The target is a HicA family toxin from a type II toxin-antitoxin system of Nitrososphaerota, possibly a single domain of it: MSLYNHDWRKVIKILKKFGFDVTRQRGSHLILKKDGKIISVPRHSPIAMPTLRSILIQAGISENDFVKFL

The starting binder is an antibody Fv: VH: QVQLQQPGTELVNPGASLKMSCKTSGYTFTEFDIHWVKQTPGQGLEWIGAIYPKSGETSYSQKFKGKATLTTDTSSSTAYMQLSSLTSEDSAVYYCARLGEGYFDYWGQGTSVTVSS VL: QIVLTQSPSSLAVSVGEKVTLSCKSSQSLYFSDLNRNELAWYQQKSGRSPKLLLHWASTRASGVPDRFTGSGSGTDFTLTISSVKAEDLAVYYCQQNEEKPLTFGGGTKLEIK

This is the structural model for those sequences.
Amino acid sequence: MSLYNHDWRKVIKILKKFGFDVTRQRGSHLILKKDGKIISVPRHSPIAMPTLRSILIQAGISENDFVKFL
Amino acid sequence: QVQLQQPGTELVNPGASLKMSCKTSGYTFTEFDIHWVKQTPGQGLEWIGAIYPKSGETSYSQKFKGKATLTTDTSSSTAYMQLSSLTSEDSAVYYCARLGEGYFDYWGQGTSVTVSS
Amino acid sequence: QIVLTQSPSSLAVSVGEKVTLSCKSSQSLYFSDLNRNELAWYQQKSGRSPKLLLHWASTRASGVPDRFTGSGSGTDFTLTISSVKAEDLAVYYCQQNEEKPLTFGGGTKLEIK
């Protein structure tokens, strides 16, 4: 499956499997942290593919590793 | 001091379009999305949609898709809502509001729109 | 979408009385990742915009008097005014941020005798 238009709850669930924790919310975005990395995830669906790709780059997660959990 | 400023009253003809402003100050405009809310006596408070100024990303209530269009101008820290093809059912008070951590912490004073017959 | 049902629709009380307003949600508003309920309460006086009273069900916004308290979790929420003042004449709305579209309750109109 591609990175195309996923539910934010599913994206958060997968990011948690990679060790990120939801720490707070700013506006409509959830702030997740792992070992000094901070990422922002929209709290709405769908998450657009370019946005998800940017999140994965900032998180240091390869697209291949992420899609294994879809 | 966080402020959202809206024009107070708009009188418009049926069938026209109206673009209303929400000028913000007192915070970094791109950090928080702006939401729009319609208020009528019969239907109370209705969420129209939101825009995130940093990305321009929008979301809309299904009821308002095709009716409302949200934009921003980051150079002036201003959010806009355009209502198209106005009818008497669009007569209402329209608020802009900043979403904090899951709640609207700051509201504009509202724009009262009257669609004349 | 999540429906919020407020009761009563209106009530009139005397200054000094205790008031309890209900907001019931069609779905749980508990967000486990942040251990909070995604519910806010707003006060709206005639001719004015809504003003935030409480967020996350029970946390008072800055400057809100402590006579306003919120309680509840999941689907059932309560706003309590421990000793009503004349200035509390308003409509009170609950609002959820668990999922889009964001929705409001129908409001409770509080009148002062």

The site on the target combines helical residues (Trp8, Arg9, Ile12, Lys16), strand residues (Val22 through Arg26, His29, Leu30) and loops (Asp7, Gly27, Ser28, Arg43 through Ser45). Antibody residues are labelled heavy or light and numbered sequentially along each chain; residues without a chain label belong to the target. Every structure and outcome here is computed rather than measured.

The first candidate, heavy G102A with light F31D, is far inferior by the score to the starting design, which remains the running best. No reliable complex is predicted. Light Phe31 in CDR-L1 normally rests against the target's Trp8, Leu30 and Arg43, a largely greasy patch that aspartate would cover poorly. Heavy Gly102 in CDR-H3 only grazes Gln25 and Gly27, but may give its loop needed flexibility. Either swap could be responsible.

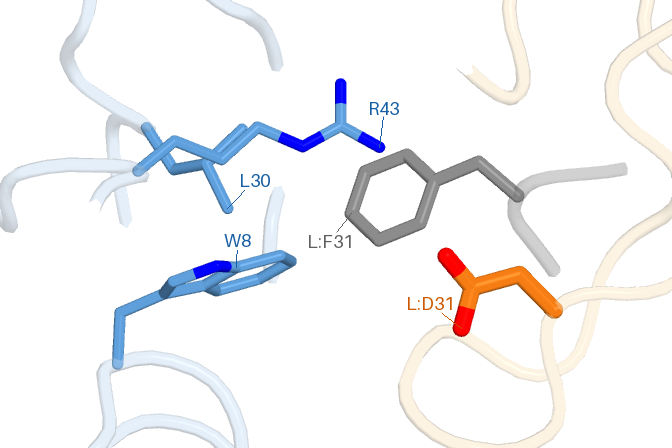
Light F31D beside target Trp8, Leu30 and Arg43, with the old side chain gray, the new one orange and target residues blue. Throughout, dashed lines are the polar contacts of just the one model drawn; the text goes by what most predictions agree on, which may be fewer bonds.

Heavy Y52L/E101H is inferior by the score. In CDR-H2, heavy Tyr52 lies against the target's His29, whereas leucine meets His44. Heavy His101 exchanges the glutamate's contact with Gln25 for hydrogen bonds to the backbone of Gln25 and Gly27, and leans on Arg26. However, heavy Asp33 loses its bond to the Ser28 backbone and heavy Glu57 its bond to His44, which may offset the gains.

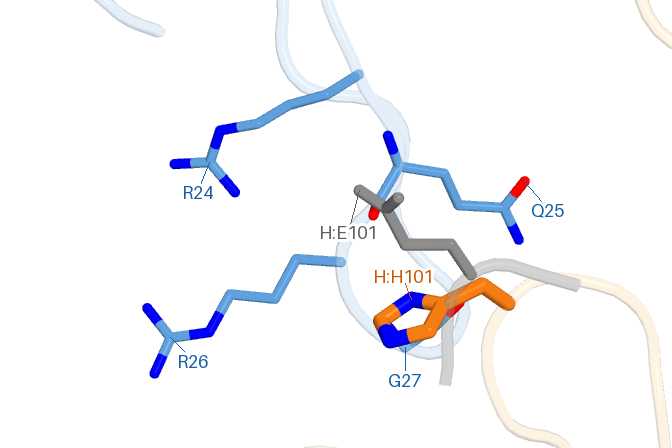
Heavy E101H with target Arg24, Gln25, Arg26 and Gly27.

With light E38K/E98W, the candidate is far inferior by the score and cannot be placed with confidence. Light Glu38 in CDR-L1 forms a salt bridge with the target's Arg43, and light Glu98 in CDR-L3 bridges to both Arg9 and Arg43. Replacing these acids with a positive charge and a bulky ring probably undoes the charge pairing.

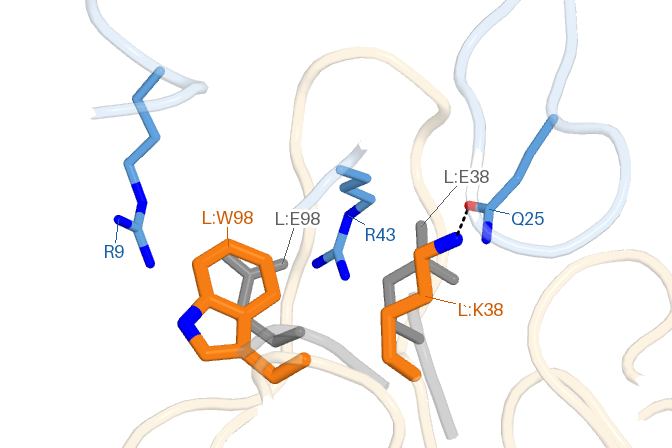
Light E38K/E98W near target Arg9, Gln25 and Arg43.

Heavy D33S with light E98Q comes out inferior by the score. Heavy Asp33 in CDR-H1 hydrogen-bonds to both the side chain and backbone of the target's Ser28, while serine keeps only the side-chain bond. Light Gln98 has glutamate's shape without its charge, and the salt bridges to Arg9 and Arg43 vanish. Heavy Gly100 also loses its backbone bond to Gly27, so the cost may be spread over both chains.

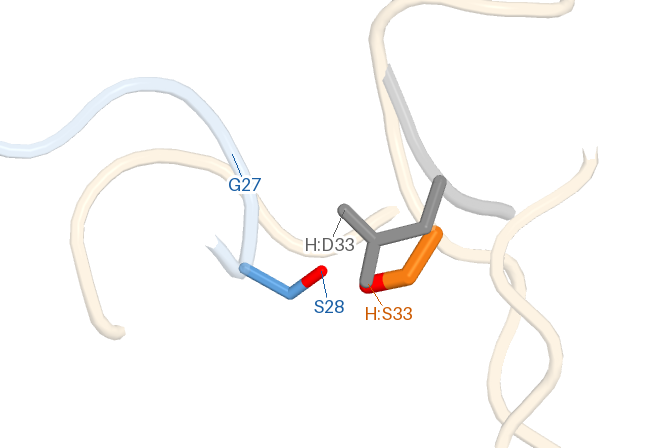
Heavy D33S beside target Gly27 and Ser28.

By the score, heavy F32A with light N97L is about level with the running best and is not kept. Alanine gives up heavy Phe32's contact with the target's Arg26, and heavy Glu31 loses its salt bridge to the same arginine. Light position 97 only brushes the target before and after. The contacts with Arg26 therefore seem dispensable.

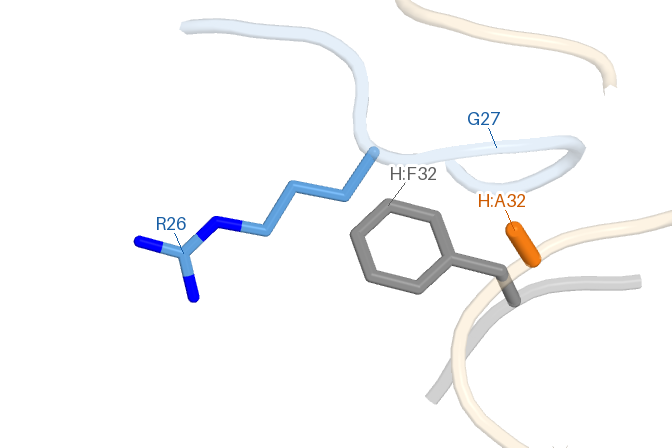
Heavy F32A next to target Arg26 and Gly27.

Heavy E101N with light L34Q/E38D/K100D proves far inferior by the score, and no trustworthy pose emerges. Light Leu34 normally lies along the target's Val22, Thr23 and Arg24, where polar glutamine may fit less well. The other swaps alter side chains that meet Gln25 (heavy 101), Arg43 (light 38) and His44 (light 100), so no single cause can be identified.

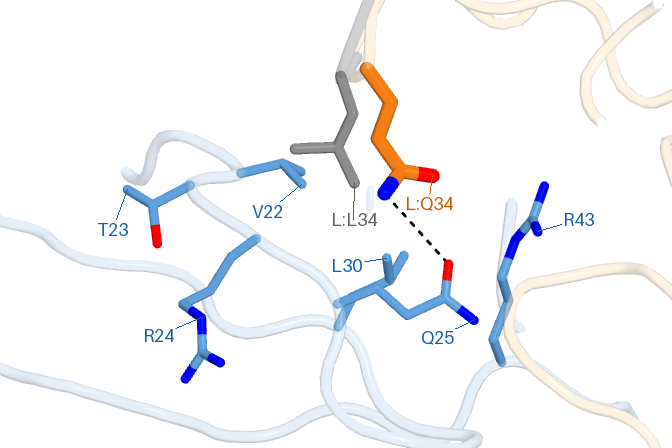
Light L34Q with target Val22 through Gln25, Leu30 and Arg43.

Heavy Y52F/G102T is far inferior by the score, with no dependable placement on the target. Phenylalanine removes only the hydroxyl from the ring that meets His29, while threonine puts a branched side chain into CDR-H3 near Gln25. Both candidates that replace heavy Gly102 fare badly, hinting that the loop needs glycine's small size or flexibility, though each carries another swap.

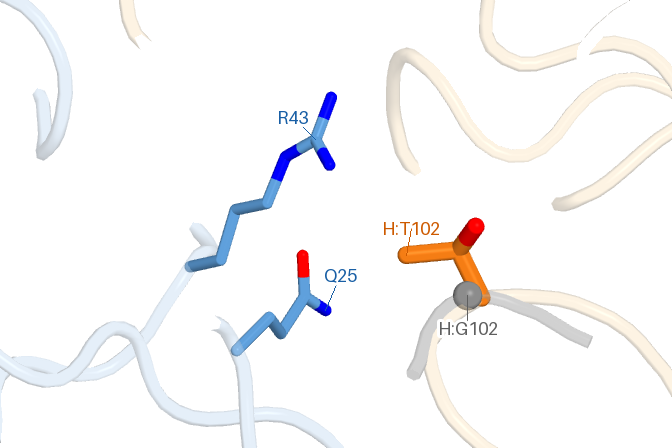
Heavy G102T near target Gln25 and Arg43.

For heavy Y52A with light L34E, the result is far inferior by the score, and the complex is again uncertain. Alanine removes the ring beside the target's His29, and glutamate puts a charge where leucine covers the Val22 to Arg24 strand. Losing these nonpolar surfaces is a plausible cause.

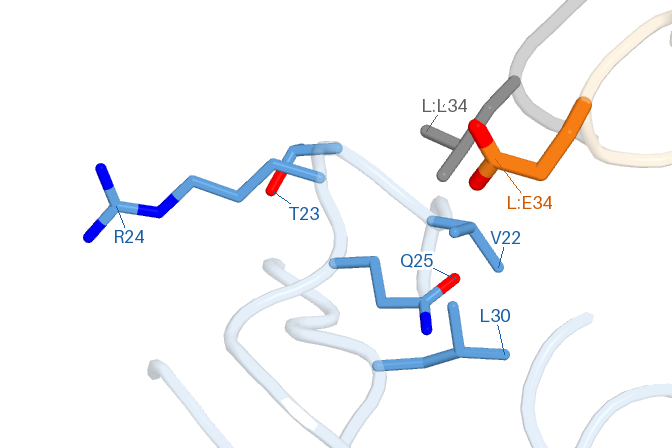
Light L34E with target Val22 through Gln25 and Leu30.

Light E98D is superior by the score and becomes the running best. Aspartate keeps the negative charge on a side chain one carbon shorter. It retains the salt bridge to the target's Arg43 but, in this model, loses the one to Arg9, so the contacts do not explain the gain. A shorter acid may simply have less freedom to lose on binding.

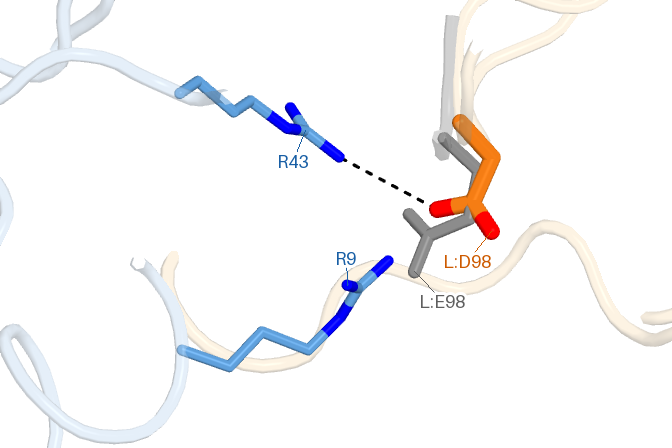
Light E98D with target Arg9 and Arg43.

Heavy E57F, added to that design, is inferior by the score. Heavy Glu57 in CDR-H2 both touches and hydrogen-bonds to the target's His44. Phenylalanine keeps the touch but cannot make that bond, which suggests that a polar partner suits this histidine better here.

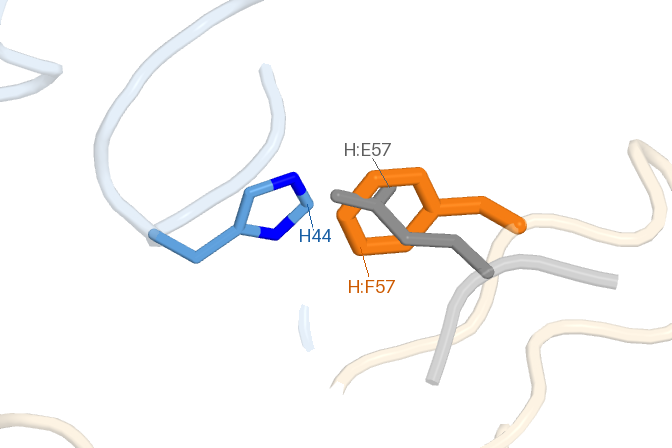
Heavy E57F beside target His44.

The candidate with light E38D/K100Q is superior by the score, and both swaps are carried forward. Light Asp38 preserves the salt bridge to the target's Arg43. Light Gln100 settles against His44, which the lysine only skims in the preceding design, and heavy Asp33 gains contact with Gly27. Removing a positive charge near a basic surface may help, but the credit cannot be divided. E38D also appeared in an earlier, far inferior combination, showing how little a group's outcome says about one member.

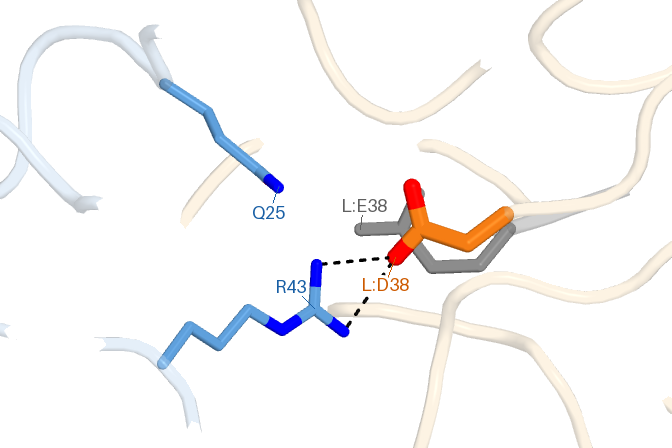
Light E38D near target Gln25 and Arg43.

Heavy D33E/K54E/G100E with light E99D is superior by the score and takes over as the running best. Heavy Glu33 keeps both hydrogen bonds to the target's Ser28, and heavy Glu100 keeps the backbone bond to Gly27. Heavy position 54 has no lasting contact either way.

Light Asp99 retains the salt bridge to Arg9, nestles against that residue and adds a hydrogen bond to Trp8, though it sits near the like-charged Asp7. Meanwhile, heavy Phe32 leaves Arg26, and heavy Glu101 loses a salt bridge it had formed with Arg24. The gain may come from the new light-chain contacts, from a more negative binder facing a basic site, or from both.

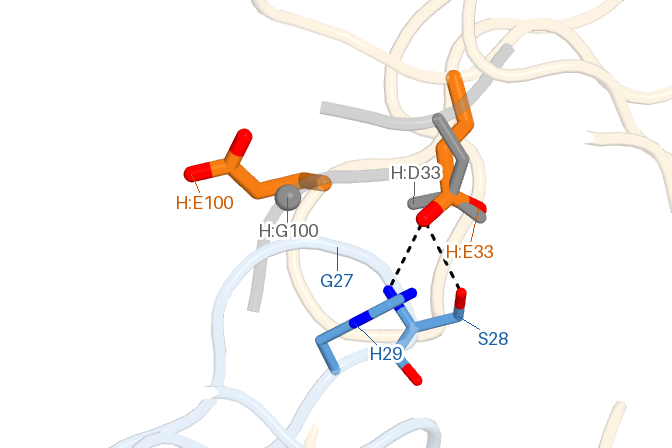
Heavy D33E/G100E with target Gly27, Ser28 and His29.

Light N97D/Q100E is inferior by the score. Light Asp97 turns a marginal contact into a salt bridge with the target's Arg43, and light Glu100 adds a hydrogen bond to His44. These apparent gains do not account for the outcome. One possibility is that four consecutive acids in CDR-L3 repel each other or are costly to remove from water.

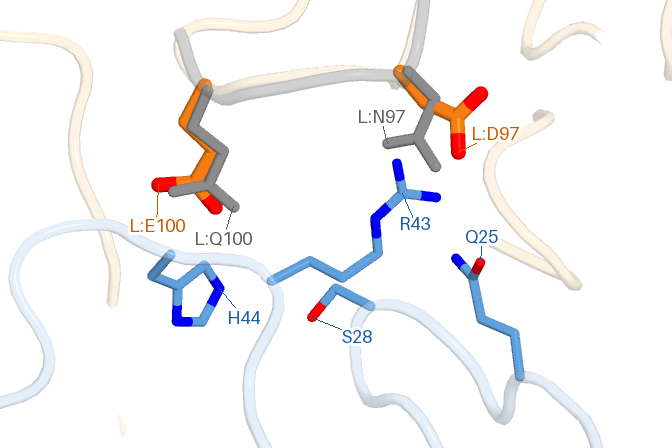
Light N97D/Q100E with target Gln25, Ser28, Arg43 and His44.

Heavy E33S/Y52F with light L34M/D99N is far inferior by the score and yields no credible complex. The swaps remove the acids that hold the target's Ser28 and Arg9, and replace branched leucine with flexible methionine along Val22 to Arg24. Heavy Tyr52, which by now only grazes Arg26, loses its hydroxyl. Several losses may be adding up.

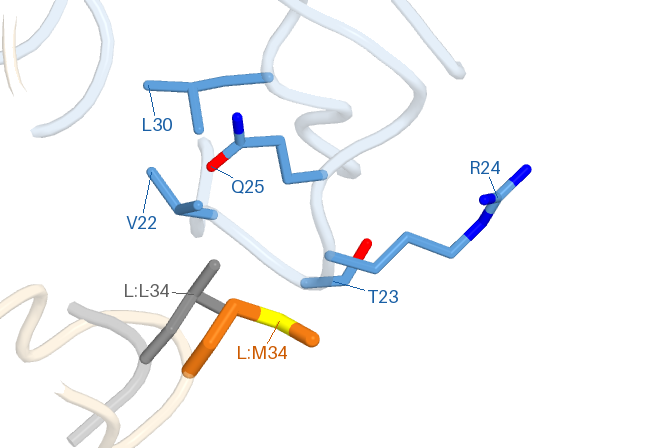
Light L34M, laid onto the earlier design's pose, with target Val22 through Gln25 and Leu30.

By the score, heavy S59H/E101K is far inferior. Heavy His59 lies against the target's His44 and hydrogen-bonds to it, where serine has no stable contact. Heavy Lys101, however, gives up the glutamate's close fit against Gln25 and makes only glancing contact there and at Gly27. A positive charge near Arg24 and Arg26 is a likely liability, although this pair does not isolate it.

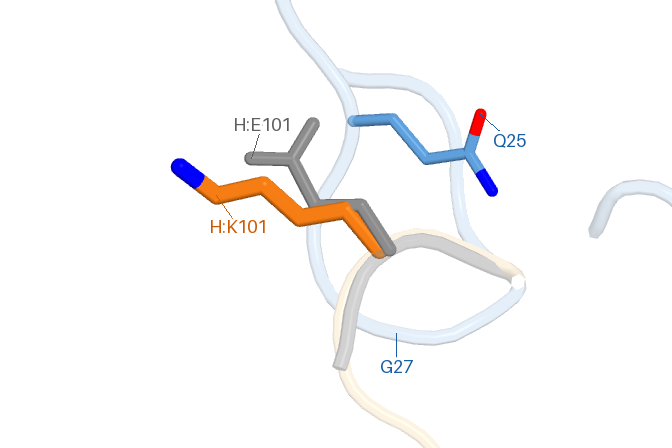
Heavy E101K near target Gln25 and Gly27.

The overall best carries heavy D33E/K54E/G100E and light E38D/E98D/E99D/K100Q. It is far superior by the score to the start, with a moderately confident predicted interface: VH: QVQLQQPGTELVNPGASLKMSCKTSGYTFTEFEIHWVKQTPGQGLEWIGAIYPESGETSYSQKFKGKATLTTDTSSSTAYMQLSSLTSEDSAVYYCARLEEGYFDYWGQGTSVTVSS VL: QIVLTQSPSSLAVSVGEKVTLSCKSSQSLYFSDLNRNDLAWYQQKSGRSPKLLLHWASTRASGVPDRFTGSGSGTDFTLTISSVKAEDLAVYYCQQNDDQPLTFGGGTKLEIK

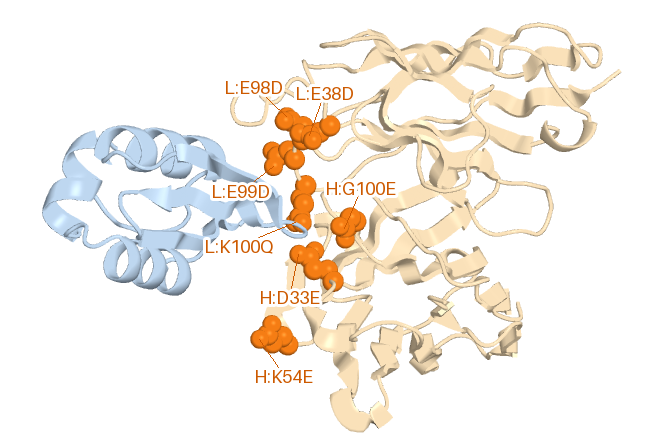
The final complex, with the target pale blue, the binder pale orange and side chains that differ from the start as orange spheres.

The predictions favor acids aimed at the target's basic residues. Aspartates at light 38, 98 and 99 surround Arg43 and Arg9, with light Asp98 reaching both in the final model, and light Asp33 pairs with Lys16. They also favor keeping nonpolar cover: light Phe31 over Trp8, Leu30 and Arg43, light Leu34 along Val22 to Arg24, and heavy Leu99 over Gly27 and Ser28. Polar contacts complete the interface, with an acid at heavy 33 holding Ser28, the backbone of heavy 100 bonding to Gly27, heavy Glu101 and light Arg36 meeting Gln25, and neutral light Gln100 against His44.

The predictions disfavor a phenylalanine at heavy 57 and, on the evidence of combined swaps, lysine at light 38 or heavy 101, loss of the acids facing Arg9 and Arg43, and further acids at light 97 and 100. Heavy Tyr52 and Gly102 are safest left alone, since every candidate that changes either is inferior, though neither is tested by itself.